The target is restriction endonuclease subunit S from Staphylococcus argenteus, or possibly one domain of it.

Target sequence: MNSLKNIADIRTGYAFKSSEYIYSSKLSVLRTLNISKTSCLIERNNLKFVSNDYINIPKYNKYSLEIFDTLLVTVGGSIGNIGIITESNLPSLQNQNMWRFRTLNSKINNPLIYNIIKM

The site spans strands, helices and loops and is rich in nonpolar side chains. A 70-residue minibinder meets it with two helices.

Starting binder: MDGMTDEELEAKMREVVRVLKRKRRALIRLAARRVREQGVSEENALSEHESIHFYAVQYAISIGEFALSQ

A model of the two together, with the target as the first chain:
């Protein structure tokens, strides 16, 4: 059994097609360009949206992000950029080319979350 | 992880950790430069946002290295 899964839940995102995007909704798709190079904040410039119904479709709902999820870019020139999910970024779905780290329990001392809260 | 073999995932993890270590080194060098040039303490050499970035990078390196050691 991979013990990494006992420390943090790590998942890849979904490859949304551009034809799925709509002008506006309550449900955003966070893409690699939304992950700041210089801060841990999600940049809301050029935010993409999909139908709100996506949260009712299991295929897409499993890519739903939660507060304090950590996104890490894994492809391209932005590789290694980190973004941390806050309440203002939700509801949202995880796009491709990034990993999402989600801590599984309070037993793991998570100084990252502590420092985000201080902000 | 979807769509990747174990070998592809391991190779990607190694690449990501390599990049993160470069980012960490750059932050360490920035802090050292500020200590030397501005006389600030090491504790204060990075701004609050830079420190959060450093901790996030270190967290991701730790997770990646742990996964690679399995």
């Amino acid at each position: 059994m991979n013990s990494l899964k006992n420390i943090a839940d790590i998942r890849t995102g979904y490859a949304f097609k551009s034809s799925e995007y709509i002008y506006s909704s309550k449900l955003s798709v966070l893409r690699t360009l939304n992950i700041s190079k210089t801060s841990c904040l999600i940049e809301r410039n050029n935010l993409k949206f999909v139908s709100n119904d996506y949260i009712n479709i299991p295929k897409y709902n499993k890519y739903s992000l939660e507060i304090f999820d950590t996104l890490l870019v894994t492809v391209g020139g932005s590789i290694g950029n980190i973004g941390i999910i806050t309440e203002s970024n939700l509801p949202s779905l995880q796009n491709q080319n990034m990993w999402r780290f989600r801590t599984l329990n309070s037993k793991i001392n998570n100084p990252l979350i502590y420092n985000i809260i201080k902000m | 992880m979807d769509g990747m073999t174990d070998e592809e995932l391991e190779a990607k993890m190694r690449e990501v950790v390599r990049v993160l270590k470069r980012k960490r080194r750059a932050l360490i060098r920035l802090a050292a430069r500020r200590v030397r040039e501005q006389g600030v303490s090491e504790e204060n050499a990075l701004s609050e946002h830079e420190s959060i970035h450093f901790y996030a990078v270190q967290y991701a390196i730790s997770i990646g290295e742990f996964a690679l050691s399995q």

Binder helix 1 lies against target Leu72, Thr74, Ile79 and Trp99, while helix 2 runs from target Cys40 past Ile82 and Phe101 to Leu4. All structures and binding effects here are computed, not measured. Each mutant is made from, and compared with, the working design, meaning the best binder so far. Changes are always in the binder.

## Mutant 1

Lys12 hydrogen-bonds to the target's Thr74 backbone and touches its Trp99, while His53 meets target Cys40. What does Lys12Ser + His53Leu do?

Result: The mutant is predicted to bind worse and is dropped. It cannot be placed reliably on the target. Serine may be too short for lysine's hydrogen bond, but either change could be responsible.

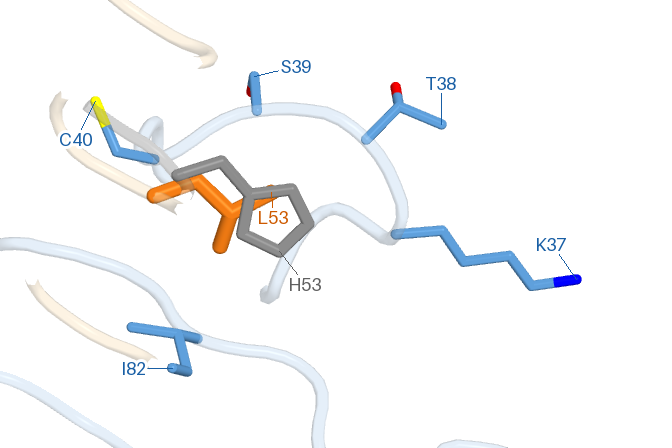
His53Leu, with the old side chain gray, the new one orange, and target residues including Cys40 and Ile82 blue. These views use one predicted model apiece and draw its polar contacts as dashes; the text counts only contacts that most of the models share.

## Mutant 2

Phe66, late in helix 2, rests against target Ile7. Does adding a hydroxyl through Phe66Tyr matter?

Result: Predicted binding is about the same, so Phe66 stays. Tyrosine touches target Leu4 instead, and binder Val57 gains contact with target Ile82. Either aromatic ring seems to suit this nonpolar patch.

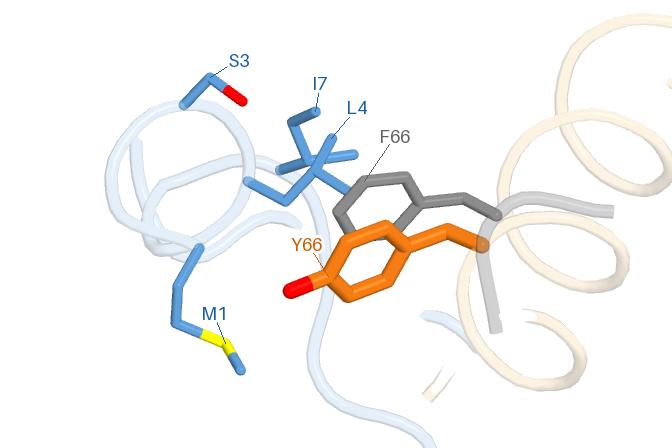
Phe66Tyr beside target Leu4 and Ile7.

## Mutant 3

Binder Met1, in a loop, grazes target Thr12, and Ile63 in helix 2 meets target Phe101. How does Met1Val + Ile63Phe fare?

Result: The pair is predicted to diminish binding and is not kept. No dependable complex emerges. A rigid ring may fit poorly at position 63, though that change is not tested alone.

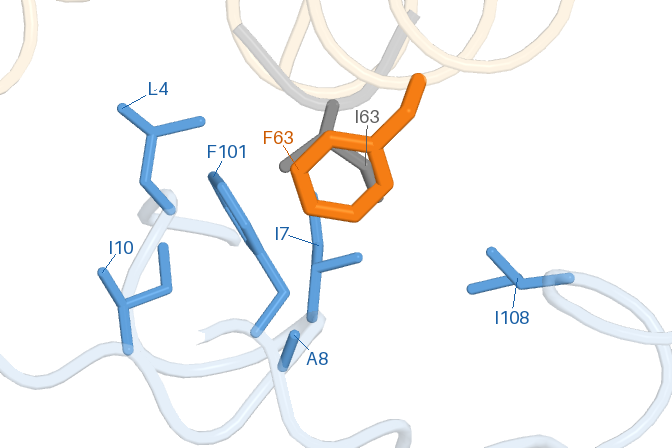
Ile63Phe among target Ile7, Ala8, Ile10 and Phe101.

## Mutant 4

Lys23 in helix 1 touches the target's Gly80 and hydrogen-bonds to its Asn81; the binder's terminal Gln70 brushes target Ser3. What follows from Lys23Met + Gln70Arg?

Result: This mutant is predicted to bind worse, with uncertain placement, and is set aside. Methionine lacks lysine's hydrogen-bonding amino group, which may matter, but Arg70 could also contribute.

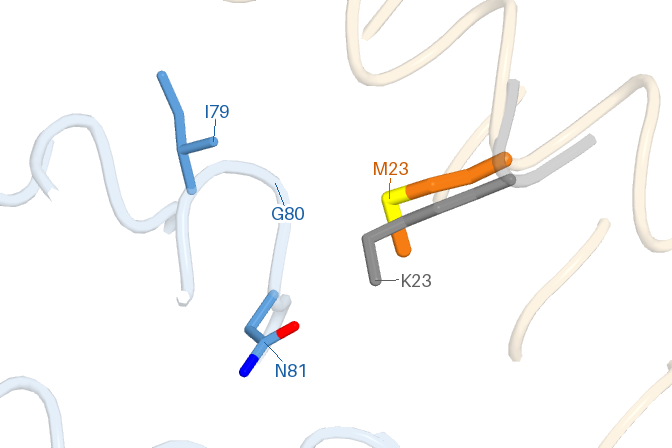
Lys23Met near target Ile79, Gly80 and Asn81.

## Mutant 5

Binder Met1 makes only glancing contact with target Thr12. What happens with Met1Leu?

Result: Predicted binding holds level, and Met1 remains. Leucine lies against target Arg11, but exchanging nonpolar side chains at a probably flexible chain end seems to count for little.

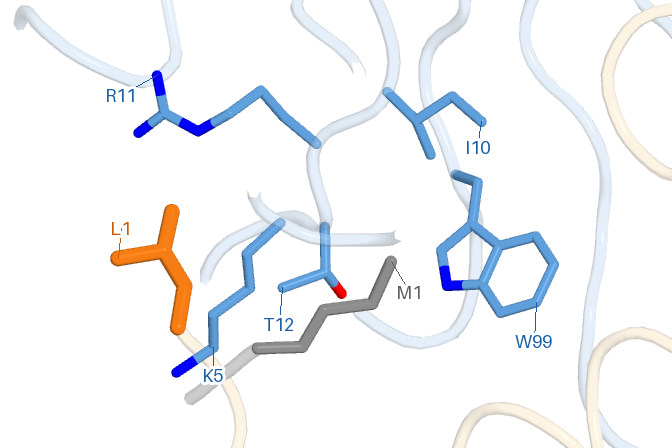
Met1Leu near target Arg11 and Thr12.

## Mutant 6

The ring of binder Phe66 contacts target Ile7. What is the effect of Phe66Pro?

Result: Proline is predicted to diminish binding and is rejected. The bound arrangement is unclear, but proline removes both the aromatic ring and a backbone hydrogen-bond donor, so it probably disturbs the end of helix 2.

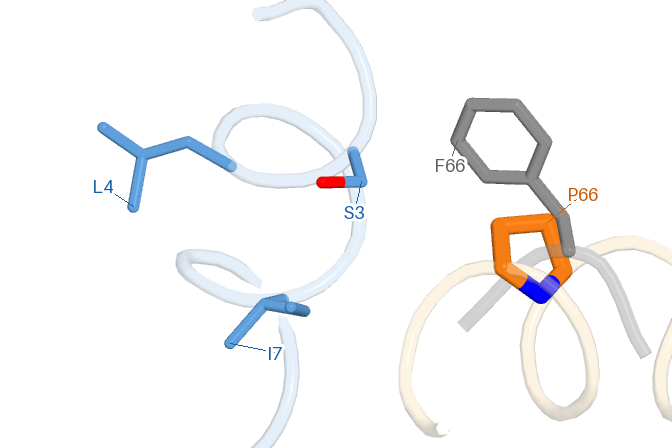
Phe66Pro beside target Ser3, Leu4 and Ile7.

## Mutant 7

In helix 2, Ile52 touches target Cys40 and Met119, and Ala67 touches target Leu4. What does Ile52Leu + Ala67Arg bring?

Result: The mutant is predicted to bind far better and becomes the working design. Leu52 meets target Cys40, Ile84 and Asn115. Arg67 hydrogen-bonds to the target's Ala8 backbone and lies along its Ile10. Binder His49 also gains target Leu41, and binder Ile63 gains target Ala8 and Ile10. Arginine's long stem and polar tip plausibly suit a backbone carbonyl beside nonpolar surface, although this pair alone cannot assign the credit.

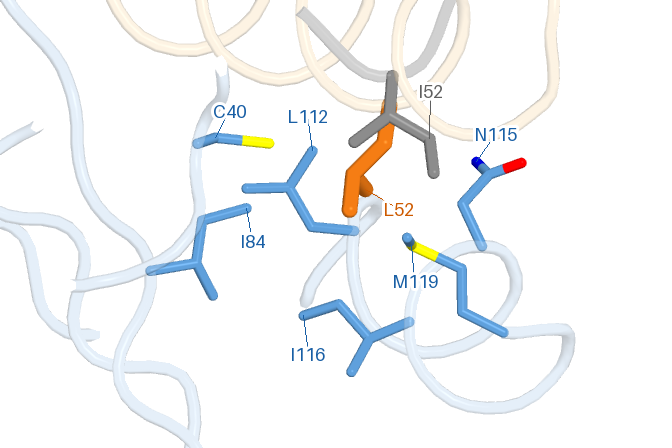
Ile52Leu among target Cys40, Ile84, Asn115 and Met119.

## Mutant 8

Ala60, in helix 2, touches target Phe101. How does the larger side chain of Ala60Leu fare?

Result: It is predicted to boost binding and is carried forward. Leu60 reaches target Thr70, Leu72 and Ile82 as well as Phe101, probably filling nonpolar space over the strands that alanine leaves empty. That apparently outweighs the lost contacts of binder Val16 with target Trp99 and binder Tyr59 with target Phe101.

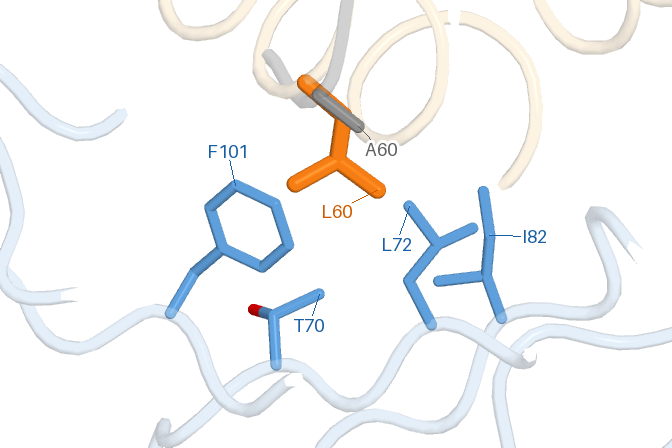
Ala60Leu facing target Thr70, Leu72, Ile82 and Phe101.

## Mutant 9

On helix 1, Leu20 meets target Leu72 and Lys23 meets target Gly80. What comes of Leu20Phe + Lys23Ala?

Result: Predicted to bind far worse, the mutant is discarded. It has no trustworthy placement. Phenylalanine may crowd the interface, alanine may be too short to reach the target, or both.

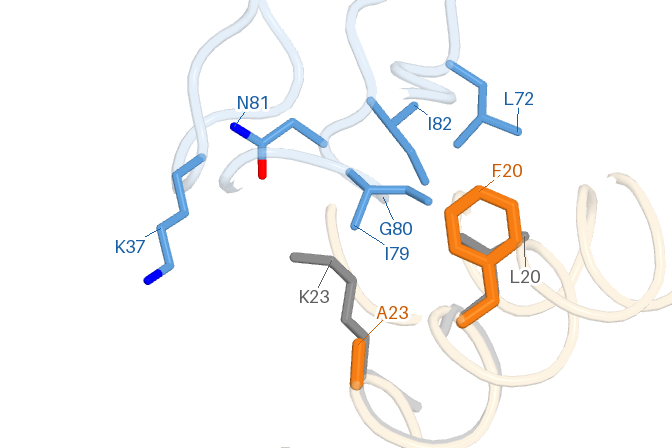
Leu20Phe + Lys23Ala near target Leu72, Gly80 and Asn81.

## Mutant 10

Binder Glu15 lies against target Ile79, and Ile63 against target Ala8 and Phe101. What does Glu15Leu + Ile63Trp do?

Result: The changes are predicted to diminish binding greatly, and neither is kept. Leu15 still touches target Ile79, and Trp63 meets target Ile7, Ile10 and Phe101. However, binder Leu60 loses target Thr70, and binder Arg67 loses both its hydrogen bond to target Ala8 and its contact with target Ile10. The bulky indole may be displacing useful neighbors.

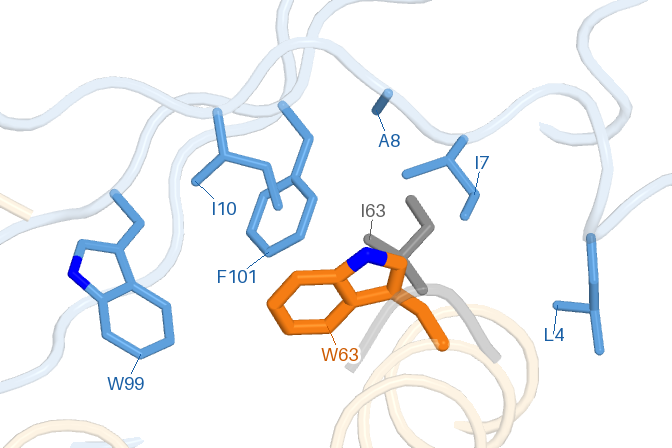
Ile63Trp among target Ile7, Ala8, Ile10 and Phe101.

## Mutant 11

Lys23 touches target Gly80, while Phe66 now rests on target Lys5. How does the binder respond to Lys23Tyr + Phe66Leu?

Result: It is predicted to bind far worse, so the working design stands. Without a reliable complex, contacts cannot explain the loss. Removing the charge at position 23 or the ring at 66 could each contribute.

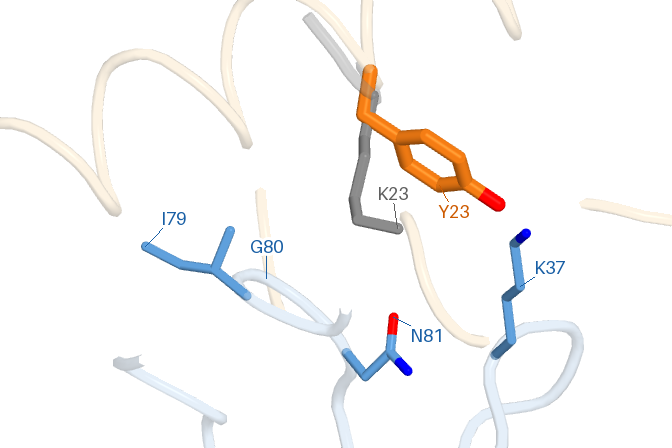
Lys23Tyr, laid onto the earlier design's pose, near target Gly80 and Asn81.

## Mutant 12

Binder Met1 now nestles against target Ile10, Arg11, Thr12 and Trp99. What does Met1Leu do in this setting?

Result: There is no clear shift in predicted binding, and methionine stays. Leucine keeps the same partners, suggesting that it covers this surface about as well. Binder Lys12 loses its packing against target Thr74.

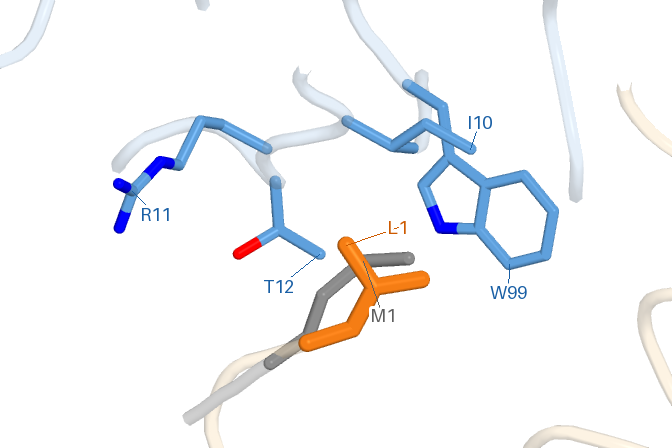
Met1Leu beside target Ile10, Arg11, Thr12 and Trp99.

## Mutant 13

Met13 in helix 1 leans on target Trp99. Does Met13Trp make a difference?

Result: The mutant is predicted to bind about equally well and is not adopted. Trp13 touches target Ile10, Trp99 and Phe101, but binder Leu20, Ile63 and Phe66 lose target Leu72, Ala8 and Lys5, respectively. Gains and losses may cancel.

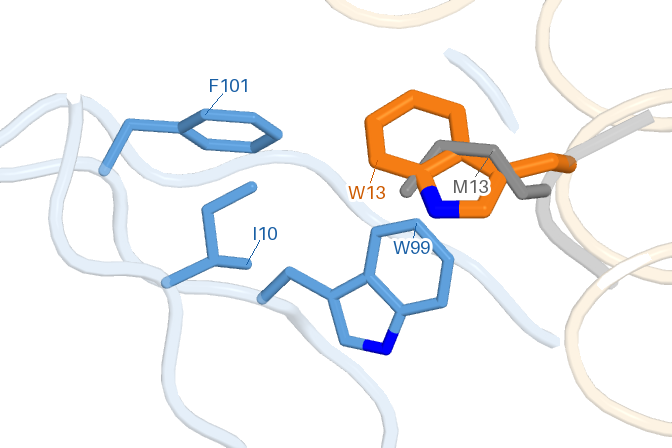
Met13Trp facing target Ile10, Trp99 and Phe101.

## Mutant 14

Val16 in helix 1 contacts target Leu72, Thr74 and Ile79, and His49 in helix 2 contacts target Met119. What follows from Val16Leu + His49Gln?

Result: The pair is predicted to boost binding and enters the working design. Leu16 keeps valine's partners and adds target Trp99, while Gln49 turns to target Ser39. Binder Lys12 loses its packing against target Thr74. Leucine's longer reach plausibly fills this nonpolar patch more fully, but Gln49 may contribute too.

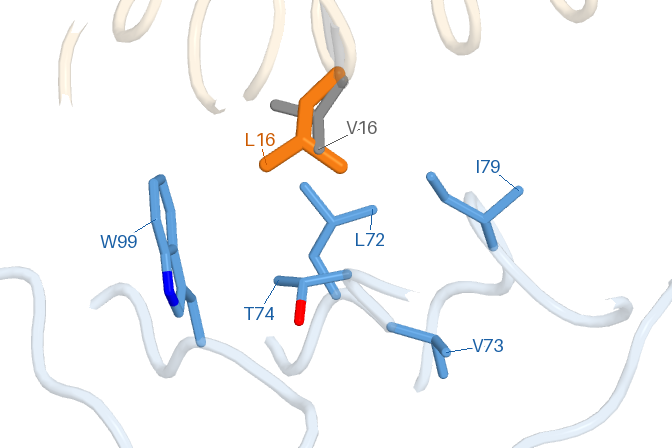
Val16Leu among target Leu72, Thr74, Ile79 and Trp99.

## Mutant 15

Lys12 hydrogen-bonds to the target's Thr74 backbone and lies on its Trp99; Val57 just brushes target Ile82. How does Lys12Trp + Val57Met fare?

Result: This mutant is predicted to bind far worse and is dropped. Trp12 touches target Val75 and Trp99 without the hydrogen bond, and Met57 remains marginal. Binder Glu15 loses target Ile79, although binder His53 gains contact with target Thr38 and a hydrogen bond to its backbone. Losing lysine's bond is a plausible, unisolated cause.

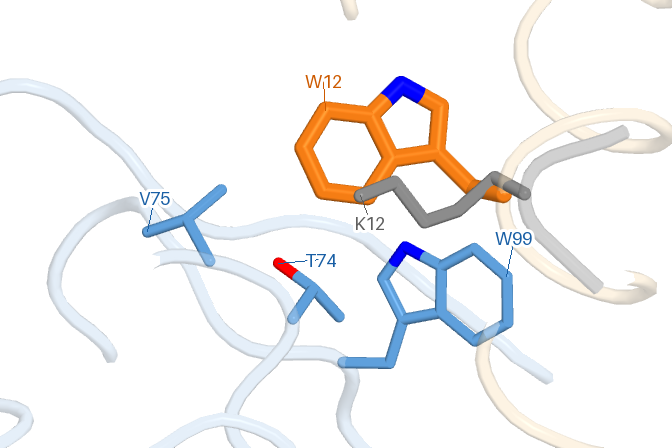
Lys12Trp beside target Thr74, Val75 and Trp99.

## Mutant 16

Leu16 sits among target Leu72, Thr74, Ile79 and Trp99, and binder Glu48 touches target Met119. What is the effect of Leu16Lys + Glu48Ser?

Result: Together they are predicted to diminish binding sharply, and both are rejected. No convincing complex is found. Burying a charge in a nonpolar patch is likely costly, though Ser48 may share the blame.

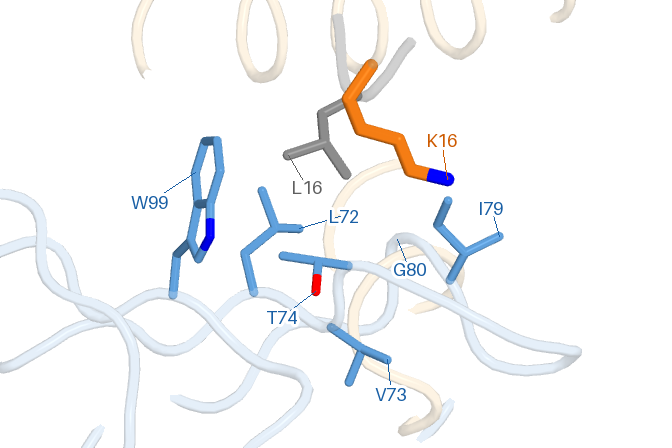
Leu16Lys, laid onto the earlier design's pose, among target Leu72, Thr74, Ile79 and Trp99.

## Mutant 17

Binder Leu52 contacts target Cys40, Ile84, Ile116 and Met119. What happens when Leu52Ile restores the starting residue?

Result: Predicted binding is essentially unchanged, and Leu52 stays. Isoleucine retains only target Ile116, so the other contacts appear dispensable. This points to Ala67Arg as the main contributor in mutant 7, though the surrounding design has since changed.

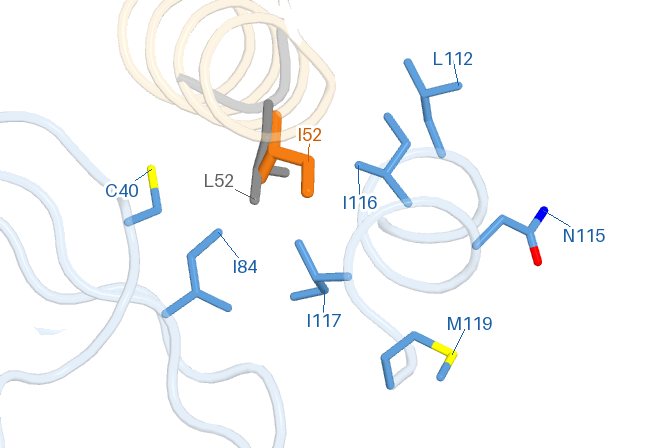
Leu52Ile near target Cys40, Ile84, Ile116 and Met119.

## The resulting binder

The best design by predicted binding is mutant 14, which carries Val16Leu + His49Gln + Ile52Leu + Ala60Leu + Ala67Arg. It is predicted to bind far better than the start, and its interface is modelled with confidence.

Final binder: MDGMTDEELEAKMRELVRVLKRKRRALIRLAARRVREQGVSEENALSEQESLHFYAVQYLISIGEFRLSQ

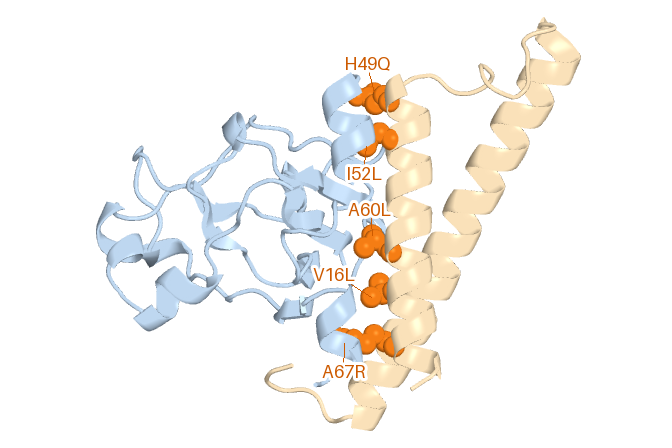
The whole final complex, with the target pale blue, the binder pale orange and side chains that differ from the start as orange spheres.

## What this target wants

The predictions favor medium-sized nonpolar side chains over the target's strands. Binder Leu60, against target Thr70, Leu72, Ile82 and Phe101, has the most direct support. Binder Leu16, Leu20 and Ile63 extend that surface, though their evidence comes from paired changes. Flanking them, the favored design has long side chains that hydrogen-bond to the target backbone: Lys12 to target Thr74, and Arg67 to target Ala8.

Some binder positions appear tolerant, taking methionine or leucine at 1, methionine or tryptophan at 13, leucine or isoleucine at 52, and phenylalanine or tyrosine at 66. Extra contacts there do not by themselves boost predicted binding.

The predictions disfavor proline at binder position 66. Less certainly, because these changes come in pairs, they also disfavor a charge at 16, aromatic rings at 20 or 63, and replacing Lys12 or Lys23.